# Designing a minibinder against an Aquificota exonuclease

A protein surface that mixes exposed backbone, greasy side chains and charges poses a chemical problem: a binder must displace water while finding partners for the polar groups it covers. This exonuclease from Aquificota offers such a site, a strand edge flanked by helices.

Target sequence: MLTIFHNFASQIKLEEMARTALAYGTDLIVVSKATGMAAQAGIPTVSRLVFEKGGKLLVTHSLEEALEVLKPKEVFLITDLAEEELRREEVSPEAAFVFFGNYPVKKEEELGKLRFISPKGLSEVAQVCLLFERYKG

Starting design, a 91-residue minibinder: GSLFVFVEFERQPDGSLKVTALALVVRSKIKPGSPEGQRLYNEMYAIAEKYAKNNDLESFEKDAKALARKYGIDPKRLGIALIIRKAPPHN

Here is the predicted structure of the unmutated complex.
């Protein structure tokens, strides 16, 4: 499972996303289009966390670039804007799951399948936890 | 020992990648500025150039791990950061 943390501006939120994914045994952190303090301070902190565990960090200017590097077989855009819930049978090791620091724009919605993780209204960090707890086995 | 590889690429308008920076943080017997340290740097740079041509992240990681092993660094202590930026427009 690939997780992509897209368009985050909050340092603390981005660091919490990365810490959570690393705690679940992820060895690759992907950050696309980080801005503000997420870019200025969050990415350096995430780099250090990845260093300590011997993992990988990918930082790109756009979601499209991250997908070009990763070449996942399936892309799920995790957002409460979605009408359809993420189904367990859709999940594979070759799928990418995009979490948004802000709602996706129209152009980004074309890059994958929109899915929500029930219940709606949860923080992005909670959605990452639920992805790993409900869908990774 | 341990090794962290920081590689920056620039995505060109024609879709190609260009290596724009490489930094290594080495915690081993290899001294910065030594002939061995320079060889490690040059070999890692060649791996980055190869990635710029083939866009194959699995091959990059595989090659980087093999290089770490060649220099006595446990591949489990290899960290990799790839930064991909968009080329600025030219006037």
């Amino acid at each position: 499972m690939l997780t992509i943390f897209h368009n985050f501006a909050s340092q603390i939120k981005l660091e919490e996303m990365a810490r959570t994914a690393l705690a679940y045994g992820t060895d690759l952190i992907v950050v696309s289009k980080a801005t503000g303090m997420a870019a200025q301070a969050g990415i350096p902190t995430v780099s250090r966390l990845v260093f300590e565990k011997g993992g990988k960090l990918l930082v790109t200017h756009s979601l499209e670039e991250a997908l070009e590097v990763l070449k996942p077989k399936e892309v799920f855009l995790i957002t409460d804007l979605a009408e359809e819930e993420l189904r367990r049978e859709e999940v594979s090791p070759e799928a990418a799951f995009v979490f948004f620091g802000n709602y996706p724009v129209k152009k980004e919605e074309e890059l994958g399948k929109l899915r929500f993780i029930s219940p709606k209204g949860l923080s992005e960090v909670a959605q990452v936890c639920l992805l790993f707890e409900r869908y990774k086995g | 020992g341990s090794l962290f590889v920081f590689v920056e690429f620039e995505r060109q308008p024609d879709g190609s990648l260009k290596v724009t920076a490489l930094a290594l943080v080495v915690r081993s017997k290899i001294k910065p500025g030594s002939p061995e340290g320079q060889r490690l740097y040059n070999e890692m740079y060649a791996i980055a150039e190869k990635y710029a041509k083939n866009n194959d992240l699995e091959s990059f990681e595989k090659d980087a791990k093999a290089l770490a092993r060649k220099y006595g660094i446990d591949p489990k202590r290899l960290g990799i950061a790839l930064i991909i930026r968009k080329a600025p427009p030219h006037n």

All structures and effects on binding here are computed from a prediction of the interface, not measured. Initially, the binder's third strand pairs with the target's backbone from Gly55 to His61. Each trial modifies the best design so far and is compared with it.

## 1. Binder Glu61 and Ile84

True or false: swapping Glu61 to Leu and Ile84 to Phe changes binding very little. False; predicted binding deteriorates sharply, and both swaps are dropped.

Glu61, in the second helix, forms a salt bridge with target Lys56 that leucine cannot make. Ile84 pairs with the backbone of target Val59 and His61, where a ring might crowd the strands. The variant has no reliable placement, so neither swap can be singled out.

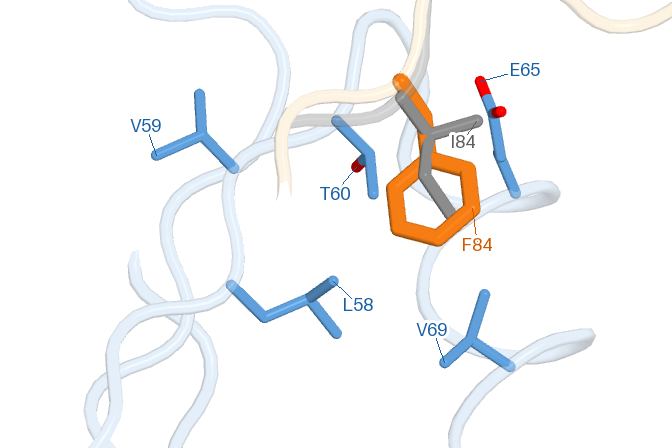
Ile84 to Phe near target Val59, Thr60 and Glu65, with the old side chain gray, the new one orange and target residues blue. Here and below, any dashes link polar atoms that lie close in one sampled model; some don't hold up in repeat predictions, and the text doesn't count them.

## 2. Binder Lys86

Does Lys86 to Ser improve recognition of the target? No, predicted recognition worsens greatly, so lysine stays.

Lys86 rests against target His61 at the end of the paired strand. Serine has less reach, but without a trustworthy model of the complex, the cause remains unclear.

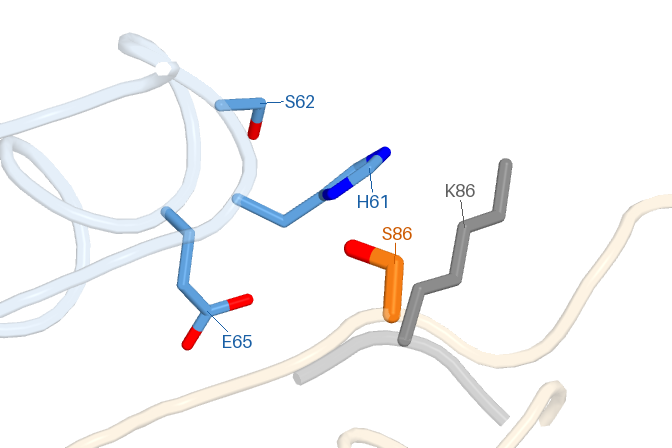
Lys86 to Ser near target His61, Ser62 and Glu65.

## 3. Binder Ile83

Consider Ile83 to Asp. Does it raise, lower or preserve binding? It lowers predicted binding and is discarded.

Both side chains touch target Val59 from the third strand. Aspartate probably pays for bringing a charge against that nonpolar neighbour, and it also favors strands less than isoleucine does.

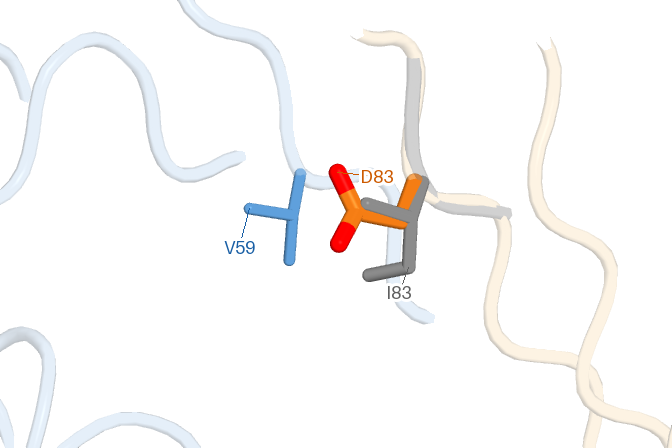
Ile83 to Asp beside target Val59.

## 4. Binder Arg11, Leu57 and Leu82

Is binding impaired by Arg11 to Gly, Leu57 to Phe and Leu82 to Phe? Yes, severely in the prediction, and none is kept.

Glycine removes the first strand's salt bridge to target Glu65. Rings replace binder Leu57, which touches target Val69, and Leu82, which pairs with target Leu57 and Val59. Lost charge or added bulk could explain why no convincing complex emerges.

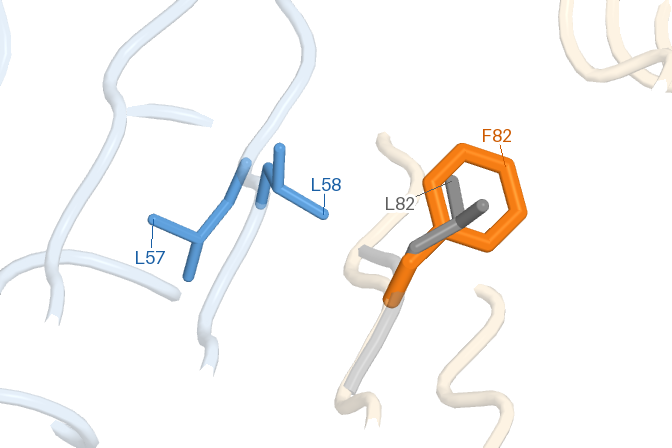
Leu82 to Phe near target Leu57 and Leu58.

## 5. Binder Gly79 and Ile80

Do Gly79 to Ser and Ile80 to Leu strengthen the binder's hold? No, predicted binding gets much weaker, and both are dropped.

Gly79 grazes target Gly54 and Gly55, while Ile80 hydrogen-bonds to the backbone of target Gly55 and Leu57. The variant cannot be placed with confidence, perhaps because this end of the strand is sensitive to shape.

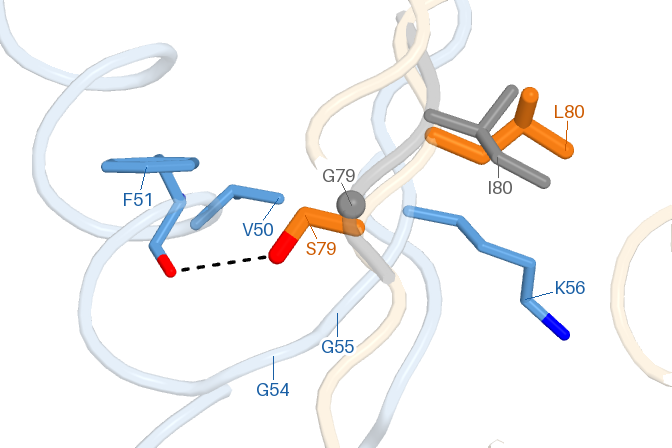
Gly79 to Ser and Ile80 to Leu near target Gly54, Gly55 and Lys56.

## 6. Binder Gln38

True or false: Gln38 to Arg changes binding very little. False; predicted binding improves, and the swap is carried forward.

Neither residue, in the first helix, makes lasting contact with the target, so the contacts do not explain the gain.

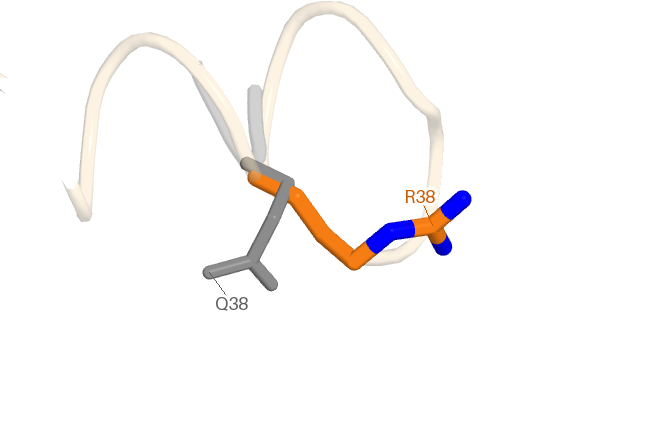
Gln38 to Arg, with no target residue close enough to draw.

## 7. Binder Phe4

Does Phe4 to Asp improve recognition? Yes, predicted recognition improves, and aspartate is kept.

This first-strand position touches target Phe51 before and after. Two aromatic rings would seem natural partners, yet the small acid fares better, for reasons the contacts leave open.

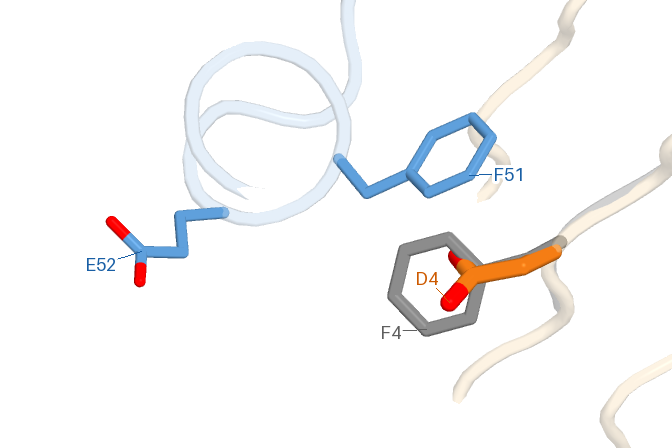
Phe4 to Asp near target Phe51 and Glu52.

## 8. Binder Asn55 and Glu61

Consider Asn55 to Leu with Glu61 to Asp. Does the pair raise, lower or preserve binding? It raises predicted binding, and both swaps stay.

In the loop, Leu55 trades a backbone hydrogen bond with target Lys71 for packing against target Val69. Asp61 keeps the salt bridge to target Lys56, and binder Leu57 now reaches target Leu28. Extra nonpolar contact may help, though the swaps' contributions cannot be separated.

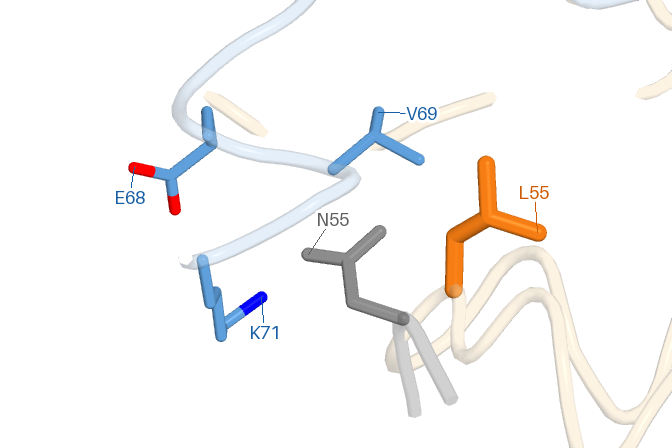
Asn55 to Leu near target Glu68, Val69 and Lys71.

## 9. Binder Arg11, Ile80 and Ile83

Is binding impaired by Arg11 to Phe, Ile80 to Tyr and Ile83 to Leu? Yes, predicted binding falls steeply, and all are discarded.

Phenylalanine cannot replace the salt bridge to target Glu65. The other swaps reshape the paired strand beside target Gly55 and Val59. Any could contribute, since no dependable arrangement is found.

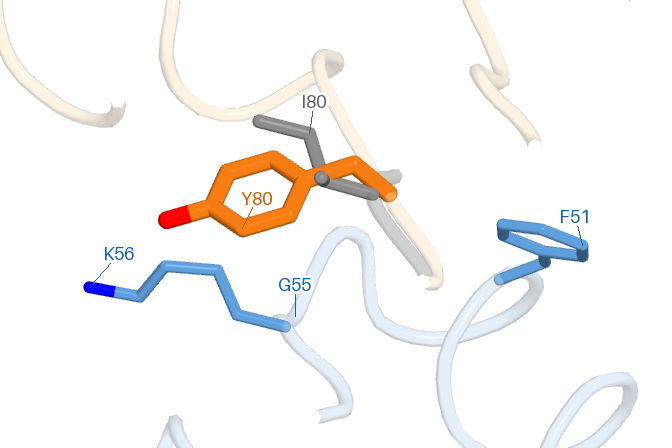
Ile80 to Tyr near target Phe51, Gly55 and Lys56.

## 10. Binder Ala21, Tyr51 and Ala81

Do Ala21 to Asp, Tyr51 to Phe and Ala81 to Val strengthen the hold? Yes, predicted binding strengthens, and all three are carried forward.

Binder Phe51, in the first helix, meets target Val69, which tyrosine did not steadily touch. Val81 retains alanine's contacts with target Phe51 and Leu57 and adds Ser47. Asp21 has no persistent partner.

Meanwhile, binder Arg11 gains a salt bridge to target Glu68. Leu55 shifts from target Val69 to Glu68 and forms a backbone hydrogen bond with Lys71, while Ile84 loses contact with target Leu58 and Thr60. Better nonpolar filling is plausible, but the credit belongs to the set.

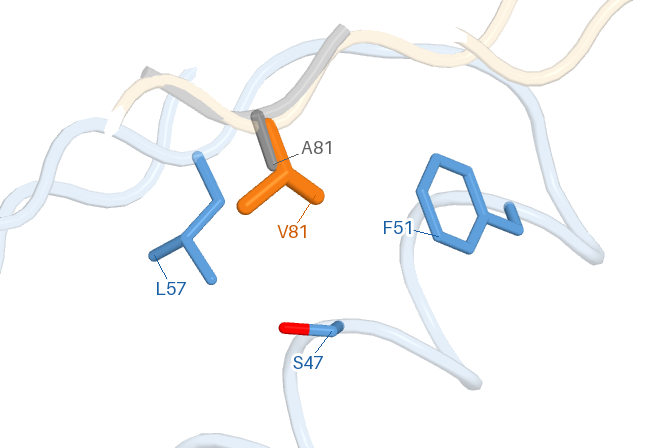
Ala81 to Val beside target Ser47, Phe51 and Leu57.

## 11. Binder Asn54

True or false: Asn54 to Thr changes binding very little. True, as predicted; asparagine stays.

Either residue, at the end of the first helix, only brushes target Lys71, so little seems to be at stake.

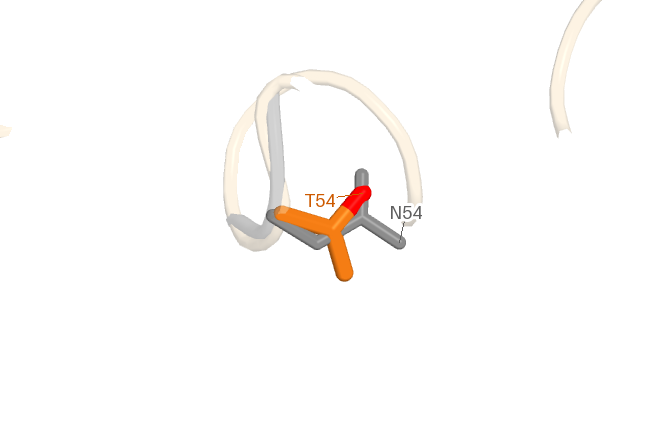
Asn54 to Thr, with no target residue close enough to draw.

## 12. Binder Asp4, Leu57 and Ile83

Do Asp4 to Asn, Leu57 to Glu and Ile83 to Leu improve recognition? No, predicted recognition worsens, and none is kept.

Asn4 still touches target Phe51, and Leu83 target Val59. Glu57 retains contact with target Leu28 and Val69, adding Leu70, a salt bridge to Lys56 and a backbone hydrogen bond to Val69. More contacts need not mean a better design: placing a charge among greasy residues may cost more than it returns, although the other swaps could share the blame.

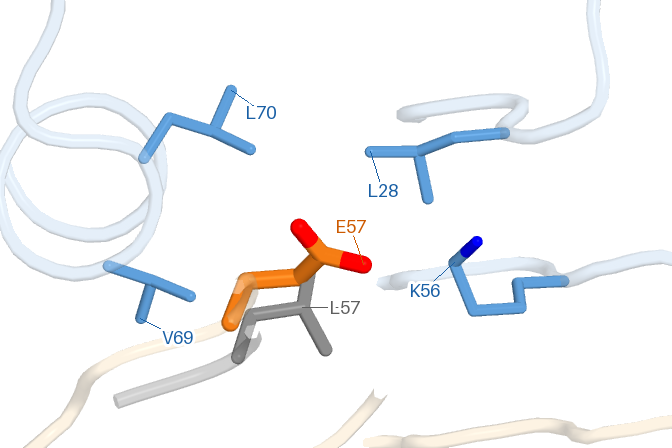
Leu57 to Glu among target Leu28, Lys56, Val69 and Leu70.

## 13. Binder Asp4 and Lys53

Consider Asp4 to Asn with Lys53 to Glu. Does the pair raise, lower or preserve binding? It preserves predicted binding and is not adopted.

Asn4 remains against target Phe51, and position 53 has no steady target contact either way. Unless the effects cancel, position 4 does not need a charge.

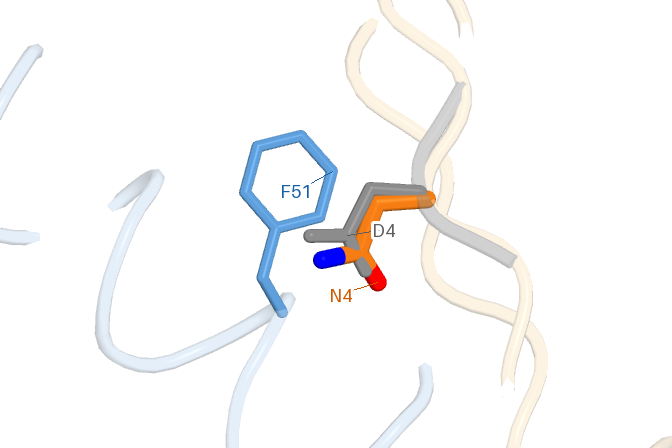
Asp4 to Asn beside target Phe51.

## 14. Binder Lys86

Is binding impaired by Lys86 to Ser in the present design? No, predicted binding is preserved, though lysine is retained.

Serine, like lysine, touches target His61. This swap was very costly in trial 2, so its effect depends on context. Perhaps the intervening changes make the interface more forgiving.

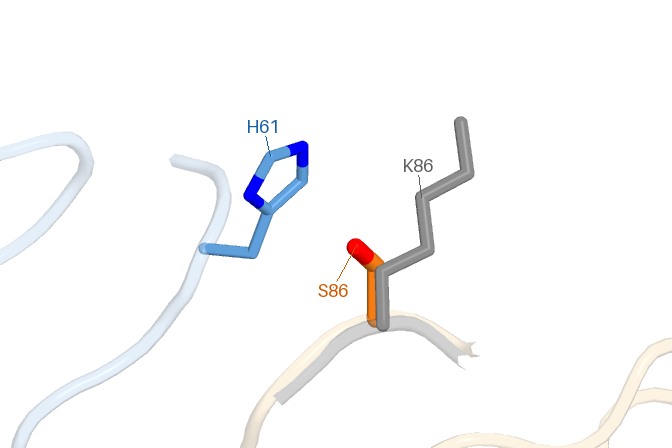
Lys86 to Ser beside target His61.

## 15. Binder Ile84

Does Ile84 to Tyr strengthen the hold? No, predicted binding stays roughly level, and isoleucine remains.

Tyrosine keeps the pairing with target Val59 and the contact with Glu65. It adds packing on target Thr60 and, along with binder Arg85 and Lys86, backbone hydrogen bonding to His61. A ring apparently fits here, but the additions bring no clear benefit.

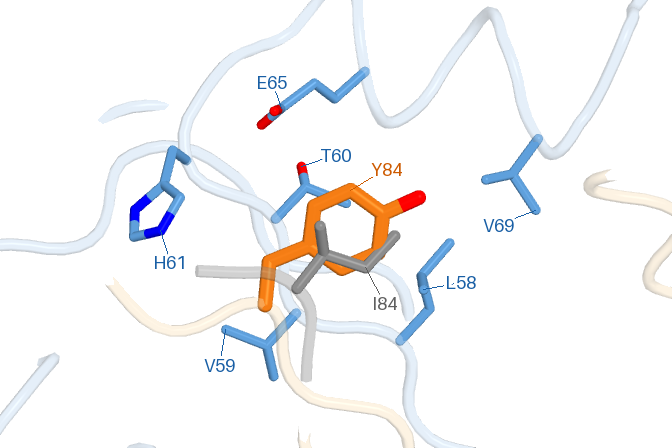
Ile84 to Tyr near target Val59, Thr60, His61 and Glu65.

## 16. Binder Phe51 and Val81

True or false: Phe51 to Thr with Val81 to Met changes binding very little. False; predicted binding deteriorates sharply, and both are dropped.

Thr51 loses contact with target Val69, while Met81 touches the same residues as valine. Binder Leu78 loses its backbone bond to target Gly55, although Ile84 gains one to His61. Lost packing and a loosened strand end may both matter.

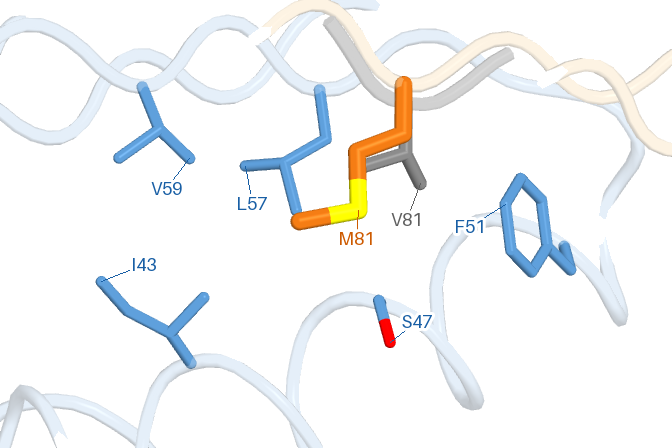
Val81 to Met near target Ser47, Phe51 and Leu57.

## 17. Binder Phe51 and Ile80

Do Phe51 to Leu and Ile80 to Phe improve recognition? No, predicted recognition worsens, and neither is kept.

Phe80 preserves the strand pairing and the contact with target Lys56. But Leu51 no longer holds against target Val69, and binder Leu78 again loses target Gly55. The repeated pattern suggests these contacts matter, without isolating either swap.

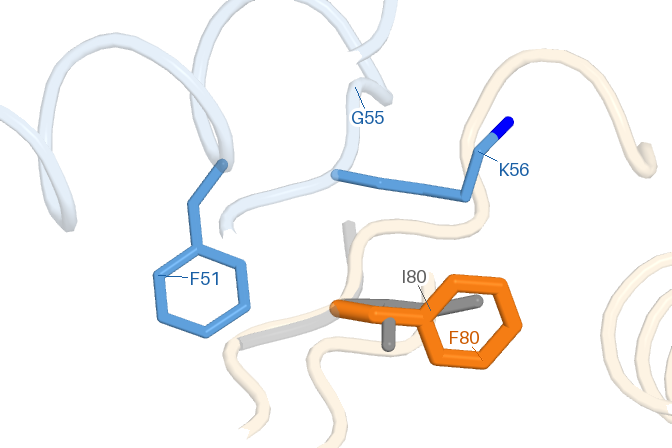
Ile80 to Phe near target Phe51, Gly55 and Lys56.

## What this target wants

The best design comes from trial 10 and retains the swaps from trials 6, 7 and 8. It has a confidently modelled interface and is predicted to bind far better than the start.

Final design: GSLDVFVEFERQPDGSLKVTDLALVVRSKIKPGSPEGRRLYNEMYAIAEKFAKNLDLESFDKDAKALARKYGIDPKRLGIVLIIRKAPPHN

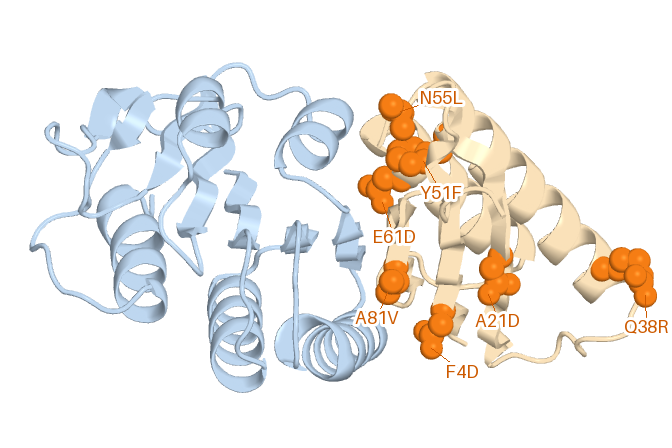
The final complex, with the target pale blue, the binder pale orange and side chains that differ from the start as orange spheres.

The predictions favor a binder strand whose positions 78, 80, 82 and 84 pair with the backbone of target Gly55, Leu57 and Val59. Along it, they favor isoleucine at 80, a compact nonpolar residue at 81 facing target Phe51 and Leu57, and isoleucine at 83 against target Val59. Binder Phe51 and Leu57 cover target Val69, with Leu55 alongside.

Around this core, the favored design sets Arg11 against target Glu65 and Glu68, and an acid at 61 against target Lys56. Binder position 4 does well with a small polar residue, and Arg38 helps without a steady contact. Positions 54, 84 and 86 tolerate the alternatives tried in the final design.

The predictions argue against an acid at binder position 83. More tentatively, because these swaps came in groups, they discourage charging binder Leu57, shrinking binder Phe51, replacing Ile80 or removing the salt bridges.